# Mutating an antibody against a ParE-like toxin domain

An arginine on a loop, with more arginines and lysines around it, marks this site on a bacterial ParE-like toxin domain-containing protein. The binder is an antibody Fv. All structures and changes in binding here come from computation, not experiment.

Target (possibly one domain of the protein): MICGQAGVAIYKASHTFWACYRKLPRNIQQLADKKFELLKQNPRHPSLRLKKTGSHWAARINRDYRALAIEDGDMLIWVWIGKHDEYTRRLG

Starting design: VH: EVQLVESGGGLVQPGGSLRLSCAASGFTLDDVEMHWVRQAPGKGLEWVASIDTENGDTSYADSVKGRFTISADTSKNTAYLQMNSLRAEDTAVYYCAREDDDPDSPDTMMAYWGQGTLVTVSS VL: DIQMTQSPSSLSASVGDRVTITCRASQSISNYLAWYQQKPGKAPKLLIYSASTLQSGVPSRFSGSRSGTDFTLTISSLQPEDFATYYCQQINSYLRTFGQGTKVEIK

Predicted structure:
Amino acid sequence: MICGQAGVAIYKASHTFWACYRKLPRNIQQLADKKFELLKQNPRHPSLRLKKTGSHWAARINRDYRALAIEDGDMLIWVWIGKHDEYTRRLG
Amino acid sequence: EVQLVESGGGLVQPGGSLRLSCAASGFTLDDVEMHWVRQAPGKGLEWVASIDTENGDTSYADSVKGRFTISADTSKNTAYLQMNSLRAEDTAVYYCAREDDDPDSPDTMMAYWGQGTLVTVSS
Amino acid sequence: DIQMTQSPSSLSASVGDRVTITCRASQSISNYLAWYQQKPGKAPKLLIYSASTLQSGVPSRFSGSRSGTDFTLTISSLQPEDFATYYCQQINSYLRTFGQGTKVEIK
């Protein structure tokens, strides 16, 4: 469950997420950092486009990049970040 | 070149219905946020609705919730605004706009606008 | 909802004048604010986003700034093509609220 008004969203990132993150261009890493800071402060900010889809939660980094998380209790565990083409295949 | 062309405006009676179209060219309407913004004669801009064309999420201003429906048809590269139960206060020029991402921050902006289509709701 | 209070509602100015328009948010919106210019019978045109970043192709005489919840659009030396109505818009929430507009008229 993503906590809104009563508290900040609780999340962490898996080893697999960080492996994907390290492959990103530096400007995308920096944008992702800013997006995850925004997620902590305002998970309903429209630029995040945070949405549950099937067994995952998805967030938008920009037009070309997405991130995926899974629920673990009240926490999101971010498990992947990468290009939109791979995101589409992982959901399909 | 990115272009947005609205159509479907006209004169309609209170309680009536009208569907507006926003035809897009110069880009594919498959992974963008599209908006409708209206402007009553002599008045300011009022945001009306948005759709995320990738996942289908929609949002509406309180003044139109339950009466208006935003949608998109990627095969026709067109966004729509279905307006039901129209009221006199819905009289306005209706613009569609495409939201862009800032490449360097979480910010977004309505960078591209159509020229608008007039809806007049009158007895 | 986030309310955007824009002032003044109108102003008269001469070519060459420095013009300042303000917009106040009812709560913090960080720097998620855009400025638009609209001429009669035309669609709005984006001028500034992120409170202070100029959109490509916008003349450098336009600038934006933020102090807390107060935002300012400045035209350093007004040109004939700048007579228009200006709107701020917050994008910190899904209700992308506009200010009421400021009409800049020739004196």

Numbering is sequential along each chain. Binder residues are marked VH or VL, and unmarked residues are the target's. Each trial modifies, and is compared with, the current lead, initially the starting design.

## Trial 1: VH D31A and VH D52G

What follows from trimming aspartates in CDR-H1 and CDR-H2?

Prediction: The pair is very harmful. VH D31 starts with salt bridges to R60 and R66, while VH D52 lies against R49 and pairs with its charge. Neither replacement can form such bridges, which may explain why the variant has no reliable pose.

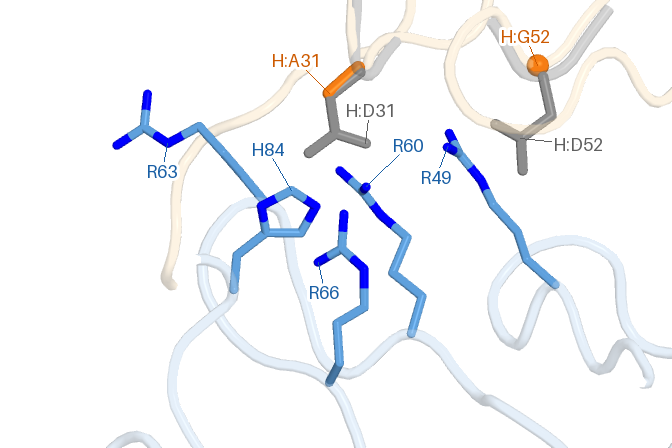
VH D31A and VH D52G near R49, R60 and R66, with old side chains gray, new ones orange and target residues blue. Only one of the repeated predictions is pictured each time, with dashes for its possible hydrogen bonds; the text follows the consensus of the predictions, so the two can differ.

## Trial 2: VH S105L and VL Y32D

How do leucine in CDR-H3 and aspartate in CDR-L1 fare?

Prediction: The modelled interface deteriorates sharply, and the binding position becomes uncertain. In the current lead, VH S105 grazes L31 and K34, and VL Y32 rests against H45. Either crowding by leucine or loss of the aromatic ring could be responsible.

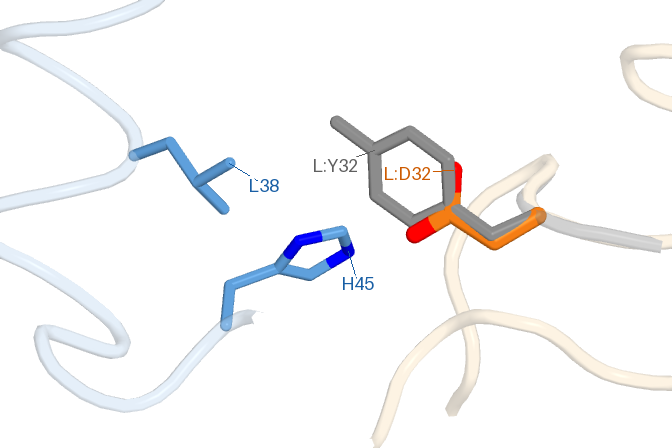
VL Y32D near L38 and H45, with the variant overlaid on the earlier design's pose.

## Trial 3: VH E33D and VL S93M

What if a CDR-H1 acid shortens while a CDR-L3 side chain lengthens?

Prediction: The combination is harmful. Beforehand, VH E33 forms a salt bridge with R49 and VL S93 just brushes P46. Aspartate may fall short, or methionine may fit poorly, but without a trustworthy pose the cause stays open.

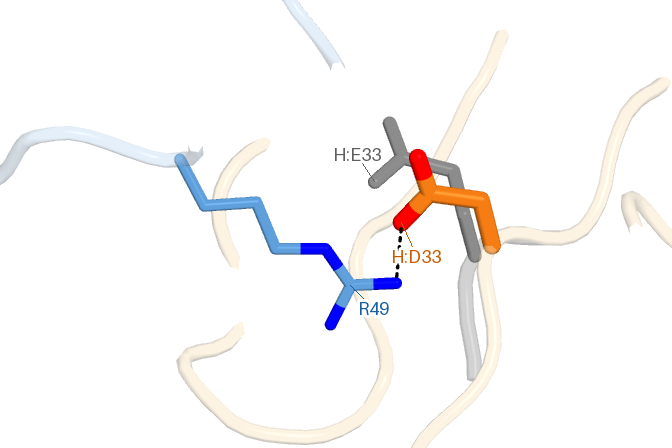
VH E33D beside R49.

## Trial 4: VH D100E and VL Y94R

What do glutamate in CDR-H3 and arginine in CDR-L3 bring?

Prediction: The modelled interface improves, and this variant becomes the current lead. Neither acid at VH 100 holds a lasting target contact, and VL 94 only skims P46 before and after. The benefit may be indirect: VH D31 gains a salt bridge to R49, and VL I91 a backbone hydrogen bond to H45.

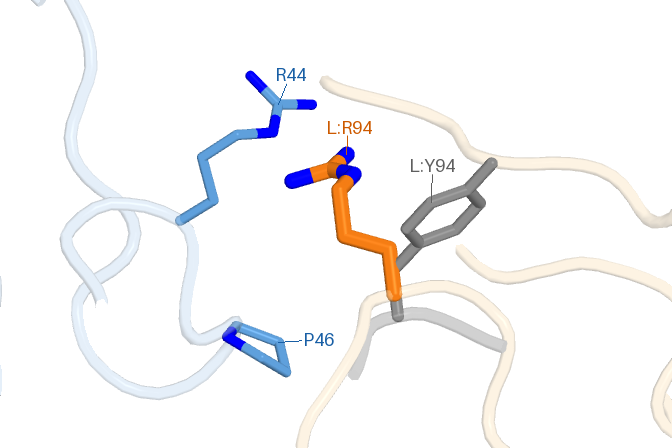
VL Y94R near R44 and P46.

## Trial 5: VH M109W

How does a bulky ring in CDR-H3 affect the design?

Prediction: It is harmful. Neither methionine nor tryptophan steadily contacts the target. VL N92 gains a hydrogen bond to H45, but both contacts gained in trial 4 vanish, as does packing between VL Y32 and L38. Tryptophan may be displacing neighbouring loops.

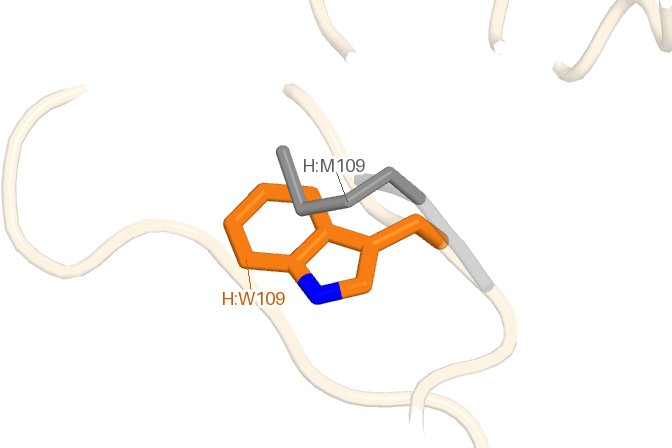
VH M109W, with no target residue close enough to draw.

## Trial 6: VH D101L and VL R94Y

What happens with leucine in CDR-H3 and tyrosine restored in CDR-L3?

Prediction: Together they are strongly harmful. VH 101 trades its salt bridge with R60 for packing against R60 and N62, while VL Y94 settles against P46. VL N92 gains a hydrogen bond to N42, but VH D31 loses its bridge to R60 and VH N55 its backbone hydrogen bond to K51. Leaving R60 without either acid is a plausible cost, though the reversion may contribute.

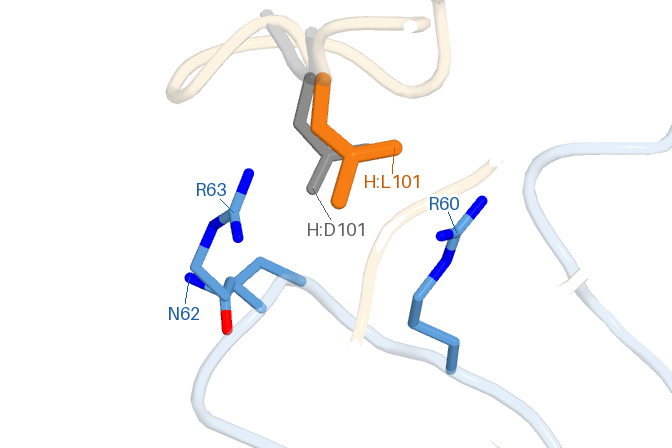
VH D101L near R60, N62 and R63.

## Trial 7: VH E54D and VH D57Q

How does CDR-H2 respond when one acid shortens and another gives way to an amide?

Prediction: The modelled interface deteriorates. VH D54 keeps the salt bridge to R66 and hydrogen bond to H84, but loses glutamate's packing against H84. VH Q57 gives up both packing and charge pairing with K51, merely grazing residues R49 to K51. Either loss could matter.

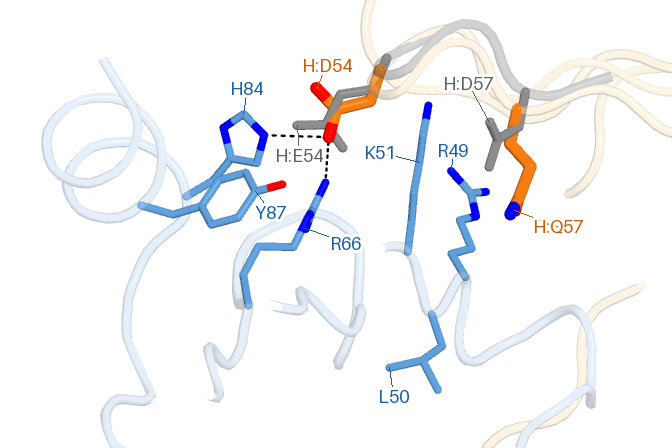
VH E54D and VH D57Q near K51, R66 and H84.

## Trial 8: VH E54Y

What does tyrosine do in place of this CDR-H2 glutamate?

Prediction: It is very harmful. The ring lies against H84 and Y87, but the R66 salt bridge and H84 hydrogen bond disappear. Aromatic packing seems a poor substitute for a carboxylate serving two polar partners.

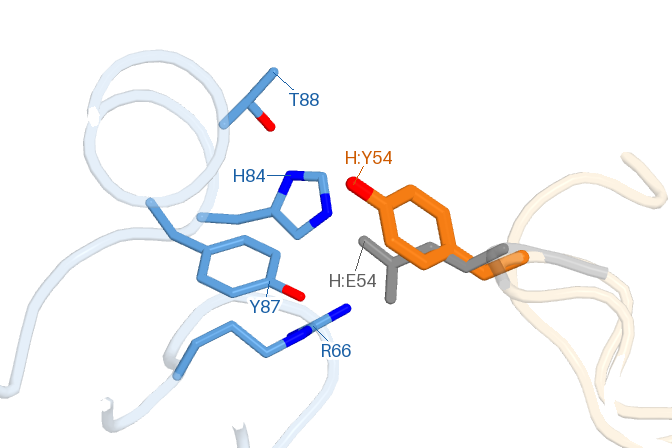
VH E54Y near R66, H84 and Y87.

## Trial 9: VH E54L

And leucine at the same position?

Prediction: The modelled interface deteriorates greatly, leaving no dependable pose. Leucine is close to glutamate in size, yet can neither balance the charge of R66 nor hydrogen-bond with H84. Together with tyrosine, it suggests that the acidic group is what counts.

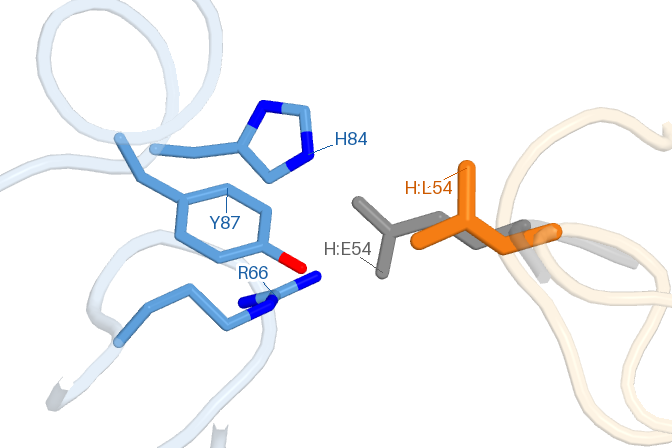
VH E54L near R66, H84 and Y87.

## Trial 10: VH E33M

What comes of exchanging a CDR-H1 glutamate for methionine?

Prediction: The mutation is helpful and joins the current lead. Packing against R49 replaces the salt bridge, while VH D52 stops packing against R49 and VH D57 loses its bridge to K51. The gain is not obvious from these contacts. Perhaps flexible methionine suits arginine's hydrocarbon stem, with other acids nearby to meet its charge.

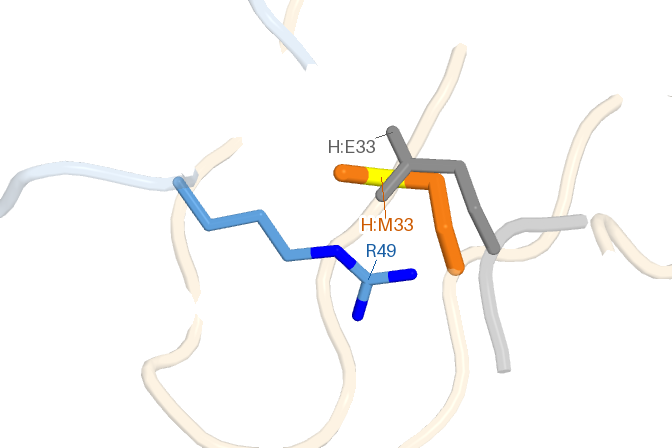
VH E33M beside R49.

## Trial 11: VH T108F and VL I91L

How do phenylalanine in CDR-H3 and leucine in CDR-L3 work together?

Prediction: The modelled interface improves, so both are carried forward. Where threonine hardly reaches S47, VH F108 covers H45, P46 and S47. VL 91 stays at the fringe of H45 and P46. VH P106 shifts its packing from L38 to L31, and a backbone hydrogen bond from VH P103 to N62 appears as one from VH D104 to K34 goes. The ring's broader contact is a likely contributor, though it is not tested alone.

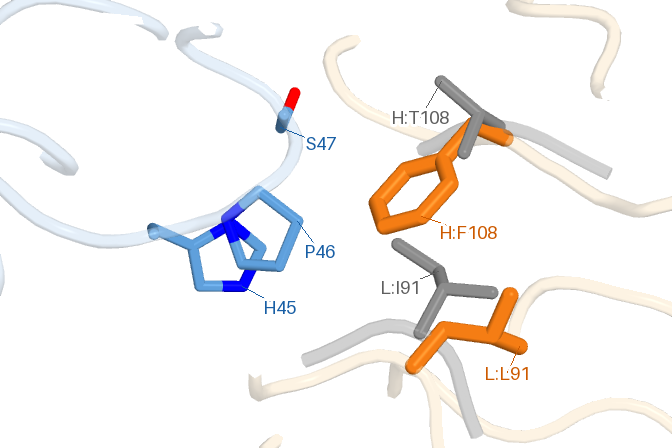
VH T108F and VL I91L near H45, P46 and S47.

## Trial 12: VL L91F and VL N92S

What if one CDR-L3 residue grows while its neighbour shrinks?

Prediction: The pair is severely harmful, and no convincing pose emerges. In the current lead, VL L91 lightly touches H45 and P46, and VL N92 hydrogen-bonds to H45. Phenylalanine might crowd this patch, or serine might be too short to keep the bond.

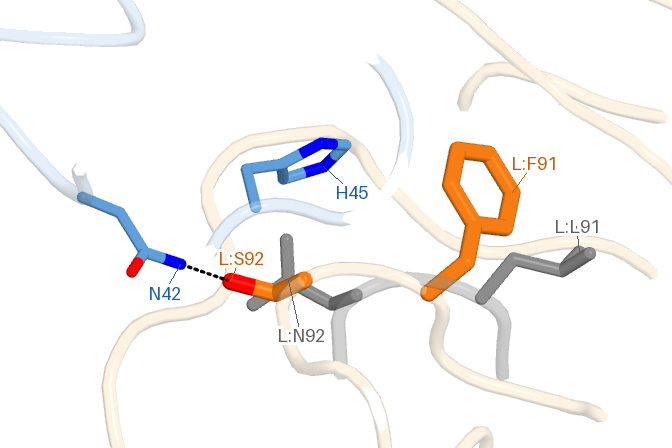
VL L91F and VL N92S near N42 and H45.

## Trial 13: VH M109W

What does the mutation from trial 5 do in the current lead?

Prediction: Here it is helpful, and it is kept. VH 109 still has no lasting target contact, so the contacts do not explain the reversal. The background now includes VH M33, VH F108 and VL L91, which might let tryptophan support the loop differently.

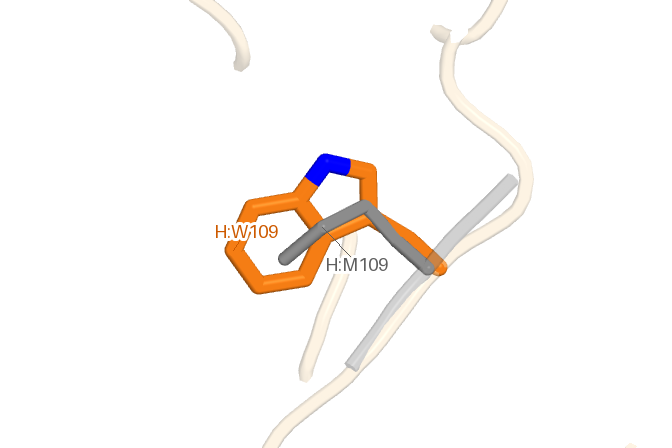
VH M109W, with no target residue near enough to show.

## Trial 14: VH E54S and VL L91P

What is the effect of serine in CDR-H2 with proline in CDR-L3?

Prediction: The modelled interface deteriorates badly, and the pose is unresolved. Serine removes the carboxylate that engages R66 and H84, echoing trials 8 and 9. Proline replaces a leucine that only brushes H45 and P46, but it could also distort the loop.

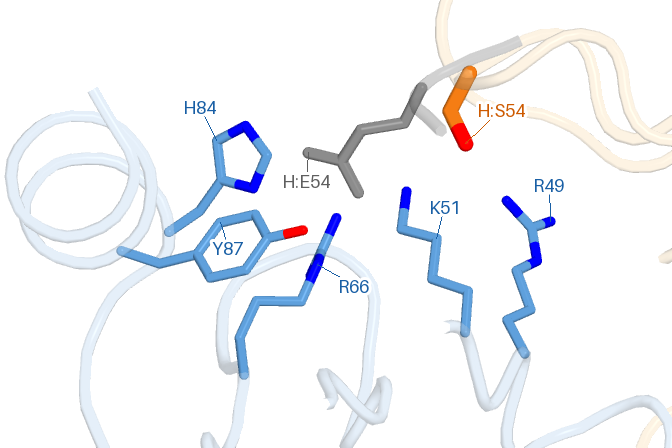
VH E54S near R66, H84 and Y87.

## Trial 15: VH M33Q and VL R94M

How does the design take glutamine in CDR-H1 and methionine in CDR-L3?

Prediction: The pair is harmless but offers no clear gain, so the current lead stays. VH 33 goes from packing against R49 to grazing it, while VL 94 goes from skimming R44 and P46 to resting on P46. The effects may cancel, or both may be small.

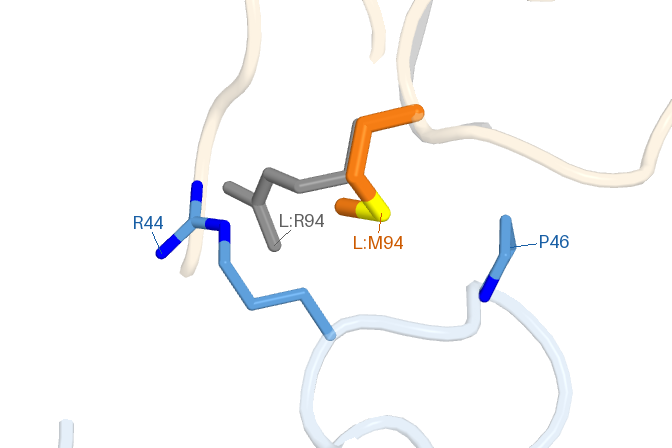
VL R94M near R44 and P46.

## Trial 16: VH N55Y and VH D57E

What results from two larger side chains in CDR-H2?

Prediction: They are jointly harmful. VH Y55 keeps asparagine's packing against K51, extends it to T53 and Y87, and hydrogen-bonds to Y87. VH E57 retains the K51 salt bridge, present again in the current lead, but loses its packing there. VH D52 gains a bridge to K51 and VH D31 a backbone hydrogen bond to R49, while VH E99 loses its bridge to R49. These losses may outweigh the added contacts.

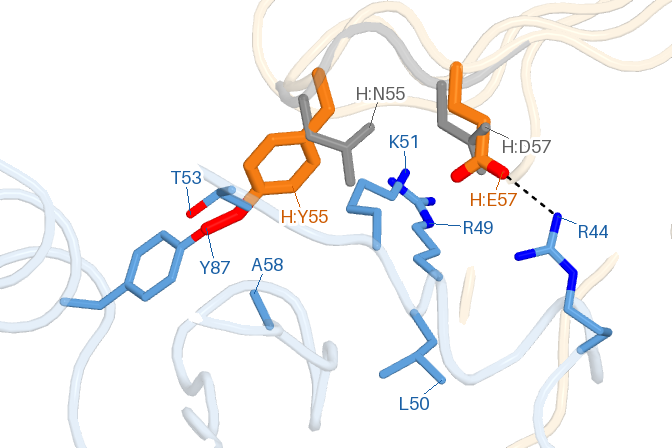
VH N55Y and VH D57E near R49, K51, T53 and Y87.

## The resulting design

The best design comes from trial 13. It carries VH E33M, D100E, T108F and M109W, plus VL I91L and Y94R. Its interface is confidently modelled and predicted to be far better than the starting one.

Final design: VH: EVQLVESGGGLVQPGGSLRLSCAASGFTLDDVMMHWVRQAPGKGLEWVASIDTENGDTSYADSVKGRFTISADTSKNTAYLQMNSLRAEDTAVYYCAREEDDPDSPDFWMAYWGQGTLVTVSS VL: DIQMTQSPSSLSASVGDRVTITCRASQSISNYLAWYQQKPGKAPKLLIYSASTLQSGVPSRFSGSRSGTDFTLTISSLQPEDFATYYCQQLNSRLRTFGQGTKVEIK

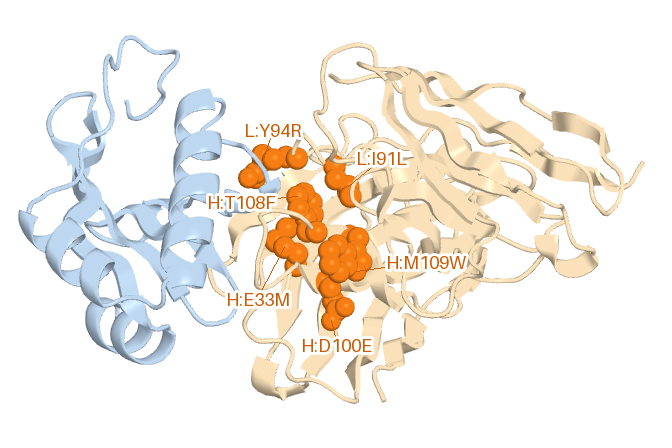
The whole final complex, with the target pale blue, the binder pale orange and side chains that differ from the start as orange spheres.

## What this target wants

The predictions favor acids facing the basic residues on the target's strands. The clearest case is glutamate at VH 54, serving R66 and H84. VH D31 also pairs with R66, VH D101 with R60, and VH D57 with K51, where VH N55 adds packing. On its loop, R49 takes a salt bridge from VH E99 and packing from VH M33, where methionine does better than glutamate.

Elsewhere, the favored design relies on rings and hydrogen bonds. VH F108 covers H45 to S47, and VH P106 rests on helical L31, K34 and K35. VL Y32 and VL N92 hold H45, while VL R96 lies against P46.

The predictions argue against uncharged residues at VH 54. Less certainly, since the mutations come in pairs, they discourage removing the acids at VH 31, 52, 57 and 101, or replacing VL Y32 and VL N92. Extra contacts alone do not ensure a predicted gain, and tryptophan at VH 109 is favored only in the later background.